The binder covered a patch of strands, an adjoining helix and the N-terminal loop on a single-stranded DNA-binding protein from an unclassified Spirochaetota bacterium. All structures and outcomes described here were predicted by computation, not measured.

Target sequence: MRNFNLAIVEGRLTQDPELRYTQNGTAMCKFSIANNNAYYKDNELQEEVNFFDITTWSKLAEQCNEYLKKGRRVIINGRLRQSKWQDDEGANHSKLSIIGNQVQFLDSQNGQKNIEEQPV

Starting antibody Fv: VH: EVQLVESGGGLVQPGGSLRLSCAASGFTFDYYFMHWVRQAPGKGLEWVASILPGFGPTYYADSVKGRFTISADTSKNTAYLQMNSLRAEDTAVYYCARPSEENYLLLFLFDYWGQGTLVTVSS VL: DIQMTQSPSSLSASVGDRVTITCRASQSIGFFLAWYQQKPGKAPKLLIYSADTLQSGVPSRFSGSRSGTDFTLTISSLQPEDFATYYCQQSSIFSATFGQGTKVEIK

Predicted complex (target, then binder):
């Protein structure tokens, strides 16, 4: 039985992505995005930022590493994944991350830079 | 067996309204985005609207925003397209569509299609 | 905002020919592009997704490729059942855009 699990988030990369390969040669690309939000509380503007860790695999991982750089704007479609571990002192830890299924590149650097990635 | 059956098409005057239905069977209805895609006679394909039943995210093409409303009834396994302020350029065969099972989170991947229902907007 | 420019608009070919259809995106879409086949009076059929992955049940004579924002559908040896109209379709997370289509006719 499979439960539904979907996350869609937008943000900008906080640093260049990190590409690795498994022993079987499968690509894995990790990066974080800053997701900004603003709302009013008692007529006062409140701002928050969330940092979401993204992991991508295979063809998508290679695409992300080749195309993405710090500051690049993206929308991520993926699933939430929880990592759990115990530290050396026996304390339990957990962390949520997103396993990306689709990454849409939103070139906001100048709105037109994506055309320059197309060789003639 | 996955089946999608559209109904509700017909002839309507400009400015009129019409509601299309897409009856779904053979799968867990609220696991998949449901889509409407239209094709004007002799023309290409145009995506119209999408919904995730039960959870409610909806998406619309710019050409129909504010005039069309997509909805779904999970108790009836049916998606709907309410079309208001109809124009001649809305004349088309309207298909409903669903993504594949293995890539159900690639939302705009139209693997299963109904047979379509014709909407004609004419004076 | 994303436009898909598909070419040619039509072509004539014989059974056994190698056929190539191209689609260009107006901006980077990664590899999130699909190809569809449509015969008259029928709903479209998904052939290829993610630029180069064959949908289940699609013959291996169909293949897809990507170079930057240029995408290609290739039919290595055209069969009688392949005479149809072909559409490319980009998918963003919130929308989809089709090319105008390429009609493949018997020569």
């Amino acid at each position: 039985m499979r439960n539904f699990n979907l996350a869609i988030v937008e943000g900008r990369l906080t640093q260049d992505p990190e590409l690795r390969y498994t022993q079987n040669g499968t690509a894995m690309c990790k990066f974080s995005i800053a997701n900004n939000n603003a709302y009013y509380k008692d007529n006062e503007l409140q701002e928050e930022v969330n940092f979401f860790d993204i992991t991508t695999w295979s063809k998508l991982a290679e695409q992300c590493n080749e195309y993405l750089k710090k500051g690049r704007r993206v929308i991520i479609n993926g699933r939430l994944r929880q990592s759990k571990w115990q530290d050396d002192e026996g304390a339990n830890h957990s962390k949520l991350s997103i396993i990306g299924n689709q990454v849409q590149f939103l070139d906001s650097q100048n709105g037109q830079k994506n055309i320059e990635e197309q060789p003639v | 067996e996955v089946q999608l059956v559209e109904s509700g098409g017909g002839l309507v005057q400009p400015g009129g309204s019409l509601r299309l239905s897409c009856a779904a069977s053979g799968f867990t209805f609220d696991y998949y985005f449901m889509h409407w895609v239209r094709q004007a006679p002799g023309k290409g394909l145009e995506w119209v609207a999408s919904i995730l039943p039960g959870f409610g995210p909806t998406y619309y093409a710019d050409s129909v925003k504010g005039r069309f409303t997509i909805s779904a009834d999970t108790s009836k396994n049916t998606a709907y397209l309410q079309m208001n302020s109809l124009r001649a350029e809305d004349t088309a065969v309207y298909y409903c569509a669903r993504p594949s099972e293995e890539n159900y989170l690639l939302l705009f991947l139209f693997d299963y299609w109904g047979q379509g229902t014709l909407v004609t907007v004419s004076s | 905002d994303i436009q898909m420019t598909q070419s040619p608009s039509s072509l004539s070919a014989s059974v056994g020919d190698r056929v190539t259809i191209t689609c260009r995106a107006s901006q980077s879409i990664g590899f999130f592009l699909a190809w569809y086949q449509q015969k008259p009076g029928k709903a479209p059929k998904l052939l290829i997704y993610s630029a180069d992955t064959l949908q289940s049940g699609v013959p291996s004579r169909f293949s897809g490729s990507r170079s930057g924002t240029d995408f290609t559908l290739t039919i290595s040896s055209l069969q009688p059942e392949d005479f149809a109209t072909y559409y490319c379709q980009q998918s963003s997370i919130f929308s989809a855009t089709f090319g105008q289509g390429t009609k493949v006719e018997i020569k």

Residues are numbered sequentially along each chain. HC and LC mark the antibody's heavy and light chains, and unprefixed residues belong to the target. Initially, the HC lay against R2, F4 and L6, LC CDR-L1 met the helix at K59, L60 and Q63, and CDR-L3 crossed the strands. Each variant was built on, and compared with, the best design so far, called the working design.

## Variant 1: LC D52S

LC D52S produced weaker predicted binding. The CDR-L2 aspartate had formed a salt bridge with K59, and without it the complex could not be modelled reliably. Short, uncharged serine presumably could not replace that attraction.

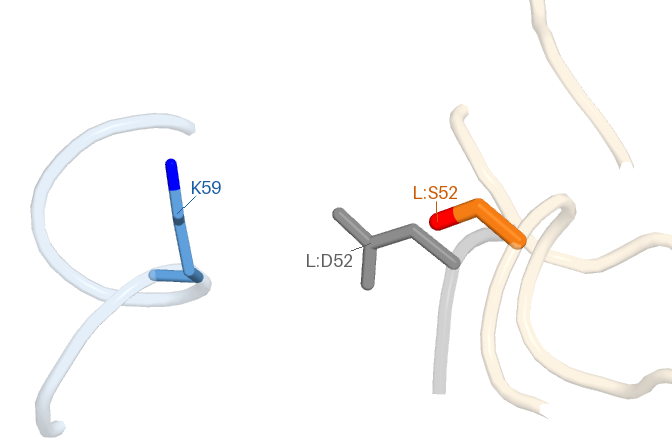
LC D52S beside K59, with the old side chain gray, the new one orange and target residues blue. Here and below, any dashes link polar atoms that lie close in one sampled model; some don't hold up in repeat predictions, and the text doesn't count them.

## Variant 2: LC F31I/I93Q

The verdict on LC F31I/I93Q was poorer predicted binding. LC F31 had rested on the helix, and LC I93 on a strand patch including I8, I75 and I76. Polar glutamine may have suited that patch badly, but the variant's placement was uncertain and neither replacement was isolated.

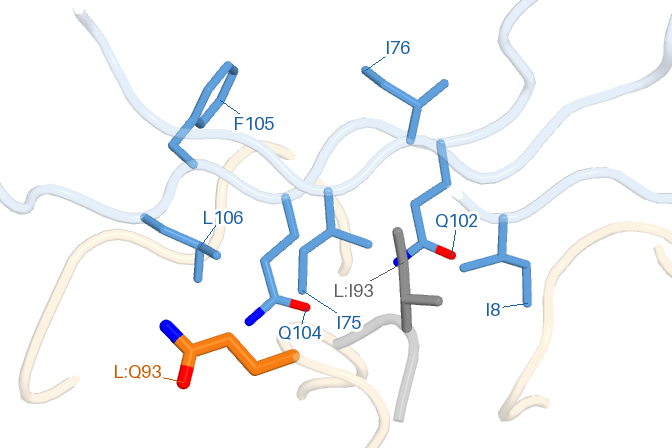
LC I93Q, overlaid on the earlier pose, near I8, I75, I76, Q102 and Q104.

## Variant 3: LC S28I

The predicted effect of LC S28I was much stronger binding. The CDR-L1 serine had only grazed Y67 and E117, whereas isoleucine packed against Y67 and F105, probably burying their aromatic surfaces. Framework residue LC R66 also gained a salt bridge with E66, although HC L105 left L6. This became the working design.

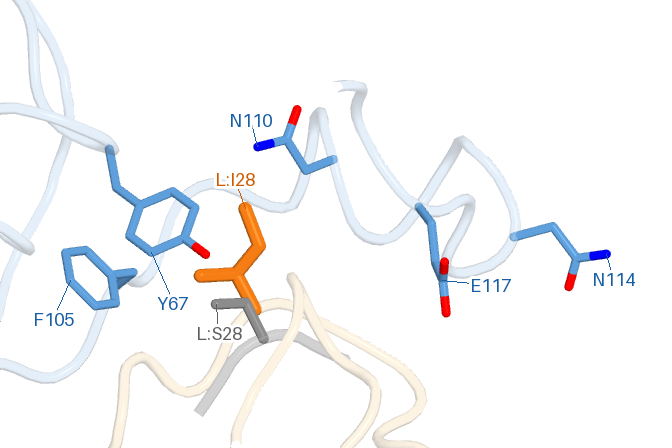
LC S28I with Y67 and F105.

## Variant 4: LC F32H/S91Q/I93K

LC F32H/S91Q/I93K was expected to bind far less avidly than the working design. LC F32 had contacted L60, Q102 and V103, while the backbones of LC S91 and LC I93 hydrogen-bonded to Q102 and Q104, respectively. No dependable arrangement emerged. Burying lysine's charge against I8 and I75 was one plausible cause.

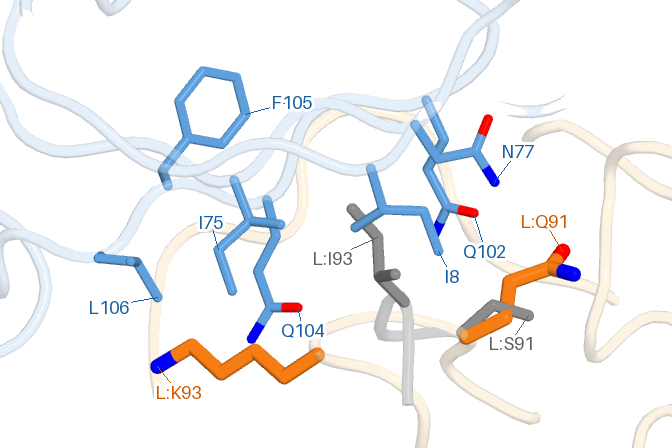
LC I93K and LC S91Q, overlaid on the earlier pose, near I8, I75, Q102 and Q104.

## Variant 5: LC Q27F/F31Y

The LC Q27F/F31Y variant was predicted to bind much like the working design. LC Y31 kept phenylalanine's contacts with K59, L60 and Q63. LC F27 reached L106, D107 and S108, where glutamine had merely brushed F105, and HC L105 regained L6. The extra contacts brought no evident benefit, and neither replacement was kept.

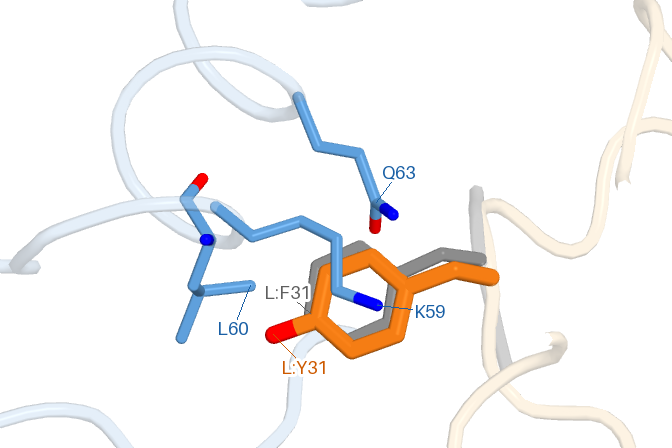
LC F31Y against K59, L60 and Q63.

## Variant 6: HC L106G

For predicted binding, HC L106G was detrimental. This CDR-H3 leucine had only skimmed N101 and Q102, and glycine made no lasting contact. However, HC L105 also lost N101, and the LC R66 salt bridge disappeared. Flexible glycine may have loosened a loop that positioned other residues.

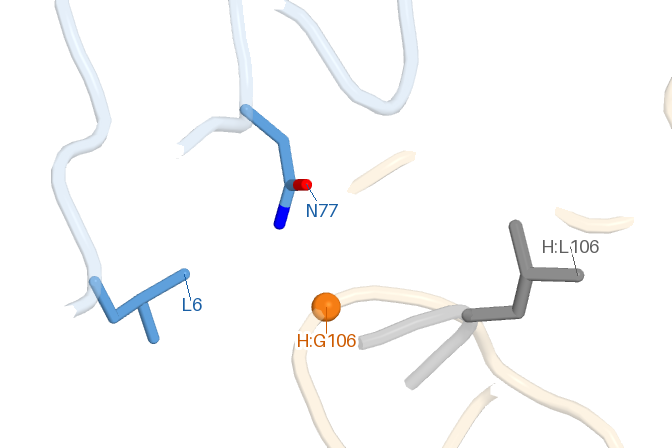
HC L106G near L6 and N77, with the old binder overlaid on the new pose.

## Variant 7: HC L52F, LC I28S/F31L

HC L52F with LC I28S/F31L produced much weaker predicted binding, and the antibody's position became unclear. The original residues had contacted F4, the Y67–F105 pair and the helix, respectively. Undoing the gain of variant 3 probably contributed, although the other replacements could have shared responsibility.

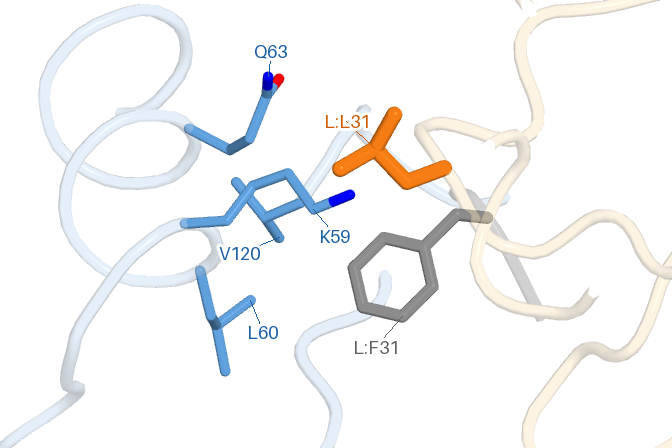
LC F31L near K59, L60 and Q63.

## Variant 8: LC F32N/S92L

The net result of LC F32N/S92L was improved predicted binding. LC N32 gave up phenylalanine's packing on L60 but hydrogen-bonded to Q102 and the backbone of V103, as suits a small amide beside a strand. LC L92 lay against Q104, which serine had scarcely reached. Either could explain the gain, and both entered the working design.

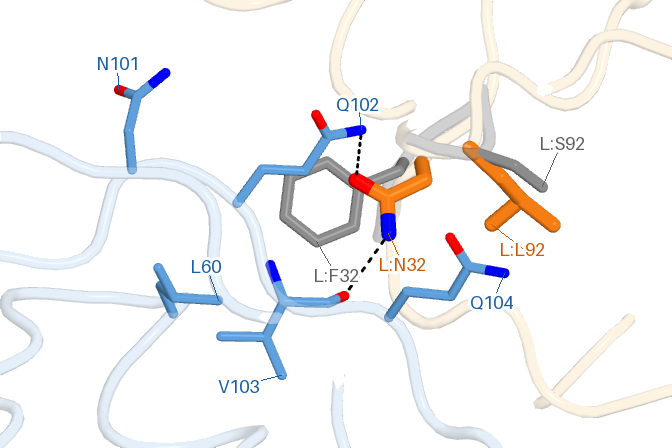
LC F32N/S92L beside L60, Q102, V103 and Q104.

## Variant 9: HC Y31S, LC N32Y

The computed effect of HC Y31S with LC N32Y was far weaker binding. HC Y31 had covered F4, and LC N32 had bonded to Q102 and V103. Serine offered little covering surface, and bulky tyrosine probably could not reproduce the amide's bonds, but the modelled complex was too uncertain to confirm either explanation.

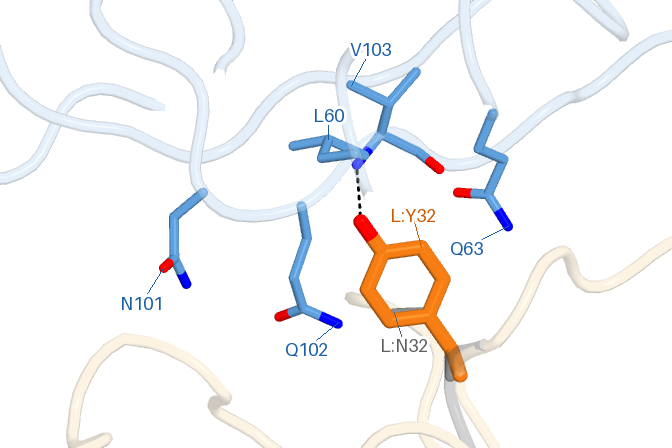
LC N32Y near L60, Q102 and V103.

## Variant 10: HC L106I, LC I28L/I93L

HC L106I with LC I28L/I93L was expected to bind less avidly than the working design. HC I106 still touched Q102, but LC L28 lost F105, and LC L93 lost I8, I76 and Q102. LC N32 also dropped its bond to V103, while the HC gained contacts with F4 and G78. Since each replacement merely exchanged isomers, shape apparently mattered as well as hydrophobicity.

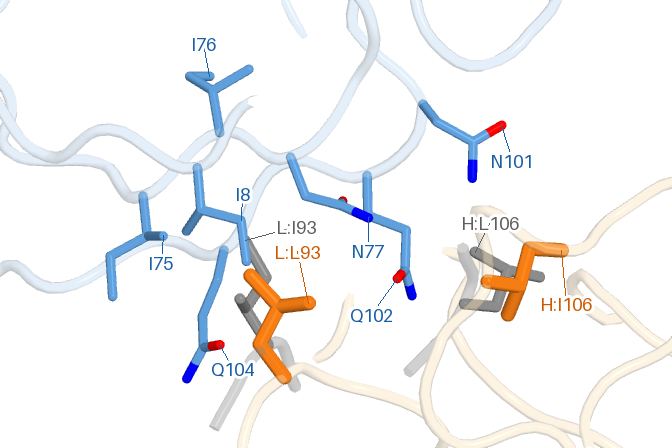
LC I93L and HC L106I among I8, I75, N77, Q102 and Q104.

## Variant 11: HC L106F, LC I28F

The variant carrying HC L106F and LC I28F was a stronger predicted binder than the working design, and replaced it. HC F106 extended leucine's contact with Q102 to N101. LC F28 kept Y67 and F105 and added N110 and G111. Elsewhere, LC S50 hydrogen-bonded to K59, while a few LC contacts lapsed. The broader rings plausibly covered more surface, though their contributions were not separated.

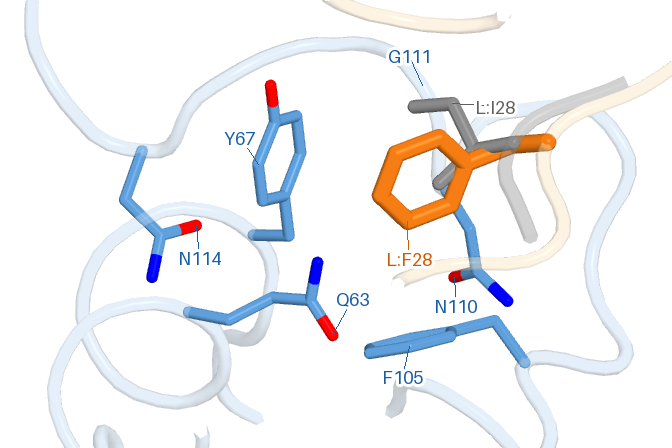
LC I28F with Y67, F105, N110 and G111.

## Variant 12: LC F31L

As far as predicted binding went, LC F31L was neutral. Leucine retained phenylalanine's contacts with K59 and Q63, reached L60 and hydrogen-bonded to Q63 through its backbone, but LC S50 lost K59. The helix evidently did not require a ring here. The working design stayed unchanged.

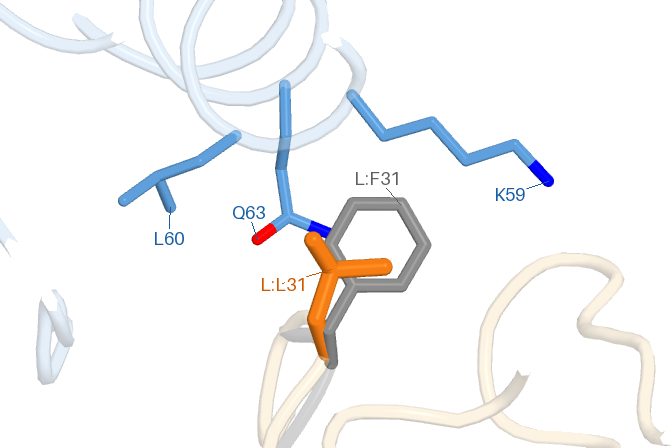
LC F31L against K59, L60 and Q63.

## Variant 13: HC F108M, LC F31L/S91H

HC F108M with LC F31L/S91H produced tighter predicted binding, and all were carried forward. LC L31 behaved as in variant 12. LC H91 kept serine's backbone bond to Q102 and added a side-chain hydrogen bond. Neither residue at HC 108 held steady contact with the target, but packing increased at F4 and I8, while bonds to N101 and K59 were lost. Because LC F31L alone was neutral, histidine was a plausible contributor, though methionine could have acted indirectly.

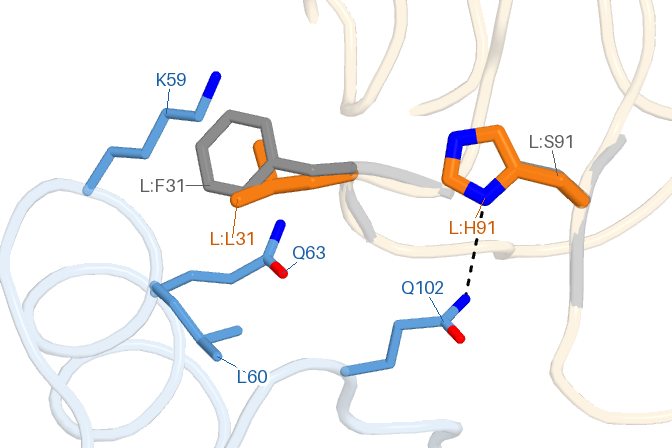
LC F31L/S91H with K59, L60, Q63 and Q102.

## Variant 14: HC Y104R, LC L92P

The overall result of HC Y104R with LC L92P was poorer predicted binding. Proline preserved leucine's contact with Q104. HC Y104 had packed against R2, but arginine made only glancing contact, and the salt bridge between HC E101 and R2 vanished. Repulsion between the arginines was a reasonable explanation, although proline might also have constrained CDR-L3.

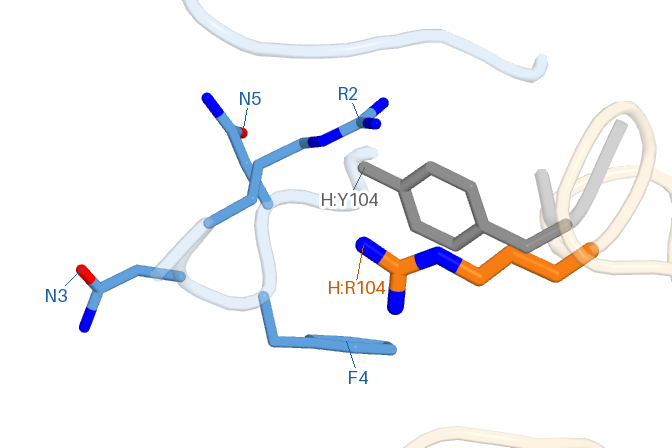
HC Y104R beside R2, N3 and F4.

## Variant 15: HC D30S/P57L

HC D30S/P57L was expected to leave binding neither stronger nor weaker. These CDR-H1 and CDR-H2 positions made no persistent contact with the target before or after replacement, and the working design was retained.

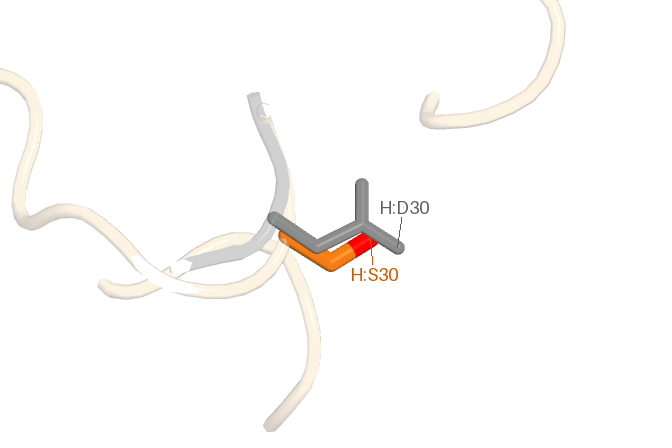
HC D30S, with no target residue close enough to be drawn.

## The resulting design

Variant 13 was the best overall, with a confidently modelled interface and far stronger predicted binding than the start. It carried HC L106F/F108M and LC S28F/F31L/F32N/S91H/S92L.

Final sequence: VH: EVQLVESGGGLVQPGGSLRLSCAASGFTFDYYFMHWVRQAPGKGLEWVASILPGFGPTYYADSVKGRFTISADTSKNTAYLQMNSLRAEDTAVYYCARPSEENYLFLMLFDYWGQGTLVTVSS VL: DIQMTQSPSSLSASVGDRVTITCRASQFIGLNLAWYQQKPGKAPKLLIYSADTLQSGVPSRFSGSRSGTDFTLTISSLQPEDFATYYCQQHLIFSATFGQGTKVEIK

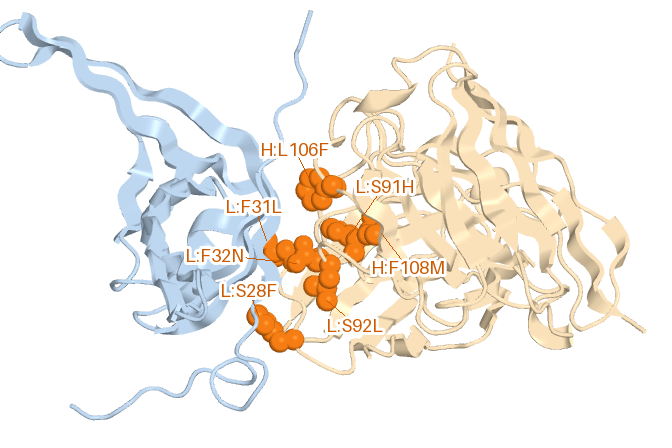
The final complex, with the target pale blue, the binder pale orange and side chains differing from the start shown as orange spheres.

Along the helix and neighbouring strand, the predictions favored a large hydrophobic residue at LC 28 for Y67 and F105, and an acid at LC 52 for K59. LC 31 accepted phenylalanine, tyrosine or leucine. Across the strands, they favored isoleucine at LC 93 over I8 and I75, hydrogen-bonding asparagine at LC 32 and histidine at LC 91 beside Q102, and leucine at LC 92 against Q104. The preferred HC offered phenylalanine at 106 to N101 and Q102, tyrosine at 31 to F4, and tyrosine at 104 with glutamate at 101 to R2.

The predictions argued against serine at LC 28 or LC 52, and glycine at HC 106. Less certainly, because these replacements came in groups, they disfavored polar or charged residues at LC 93, rings at LC 32 and positive charge facing R2.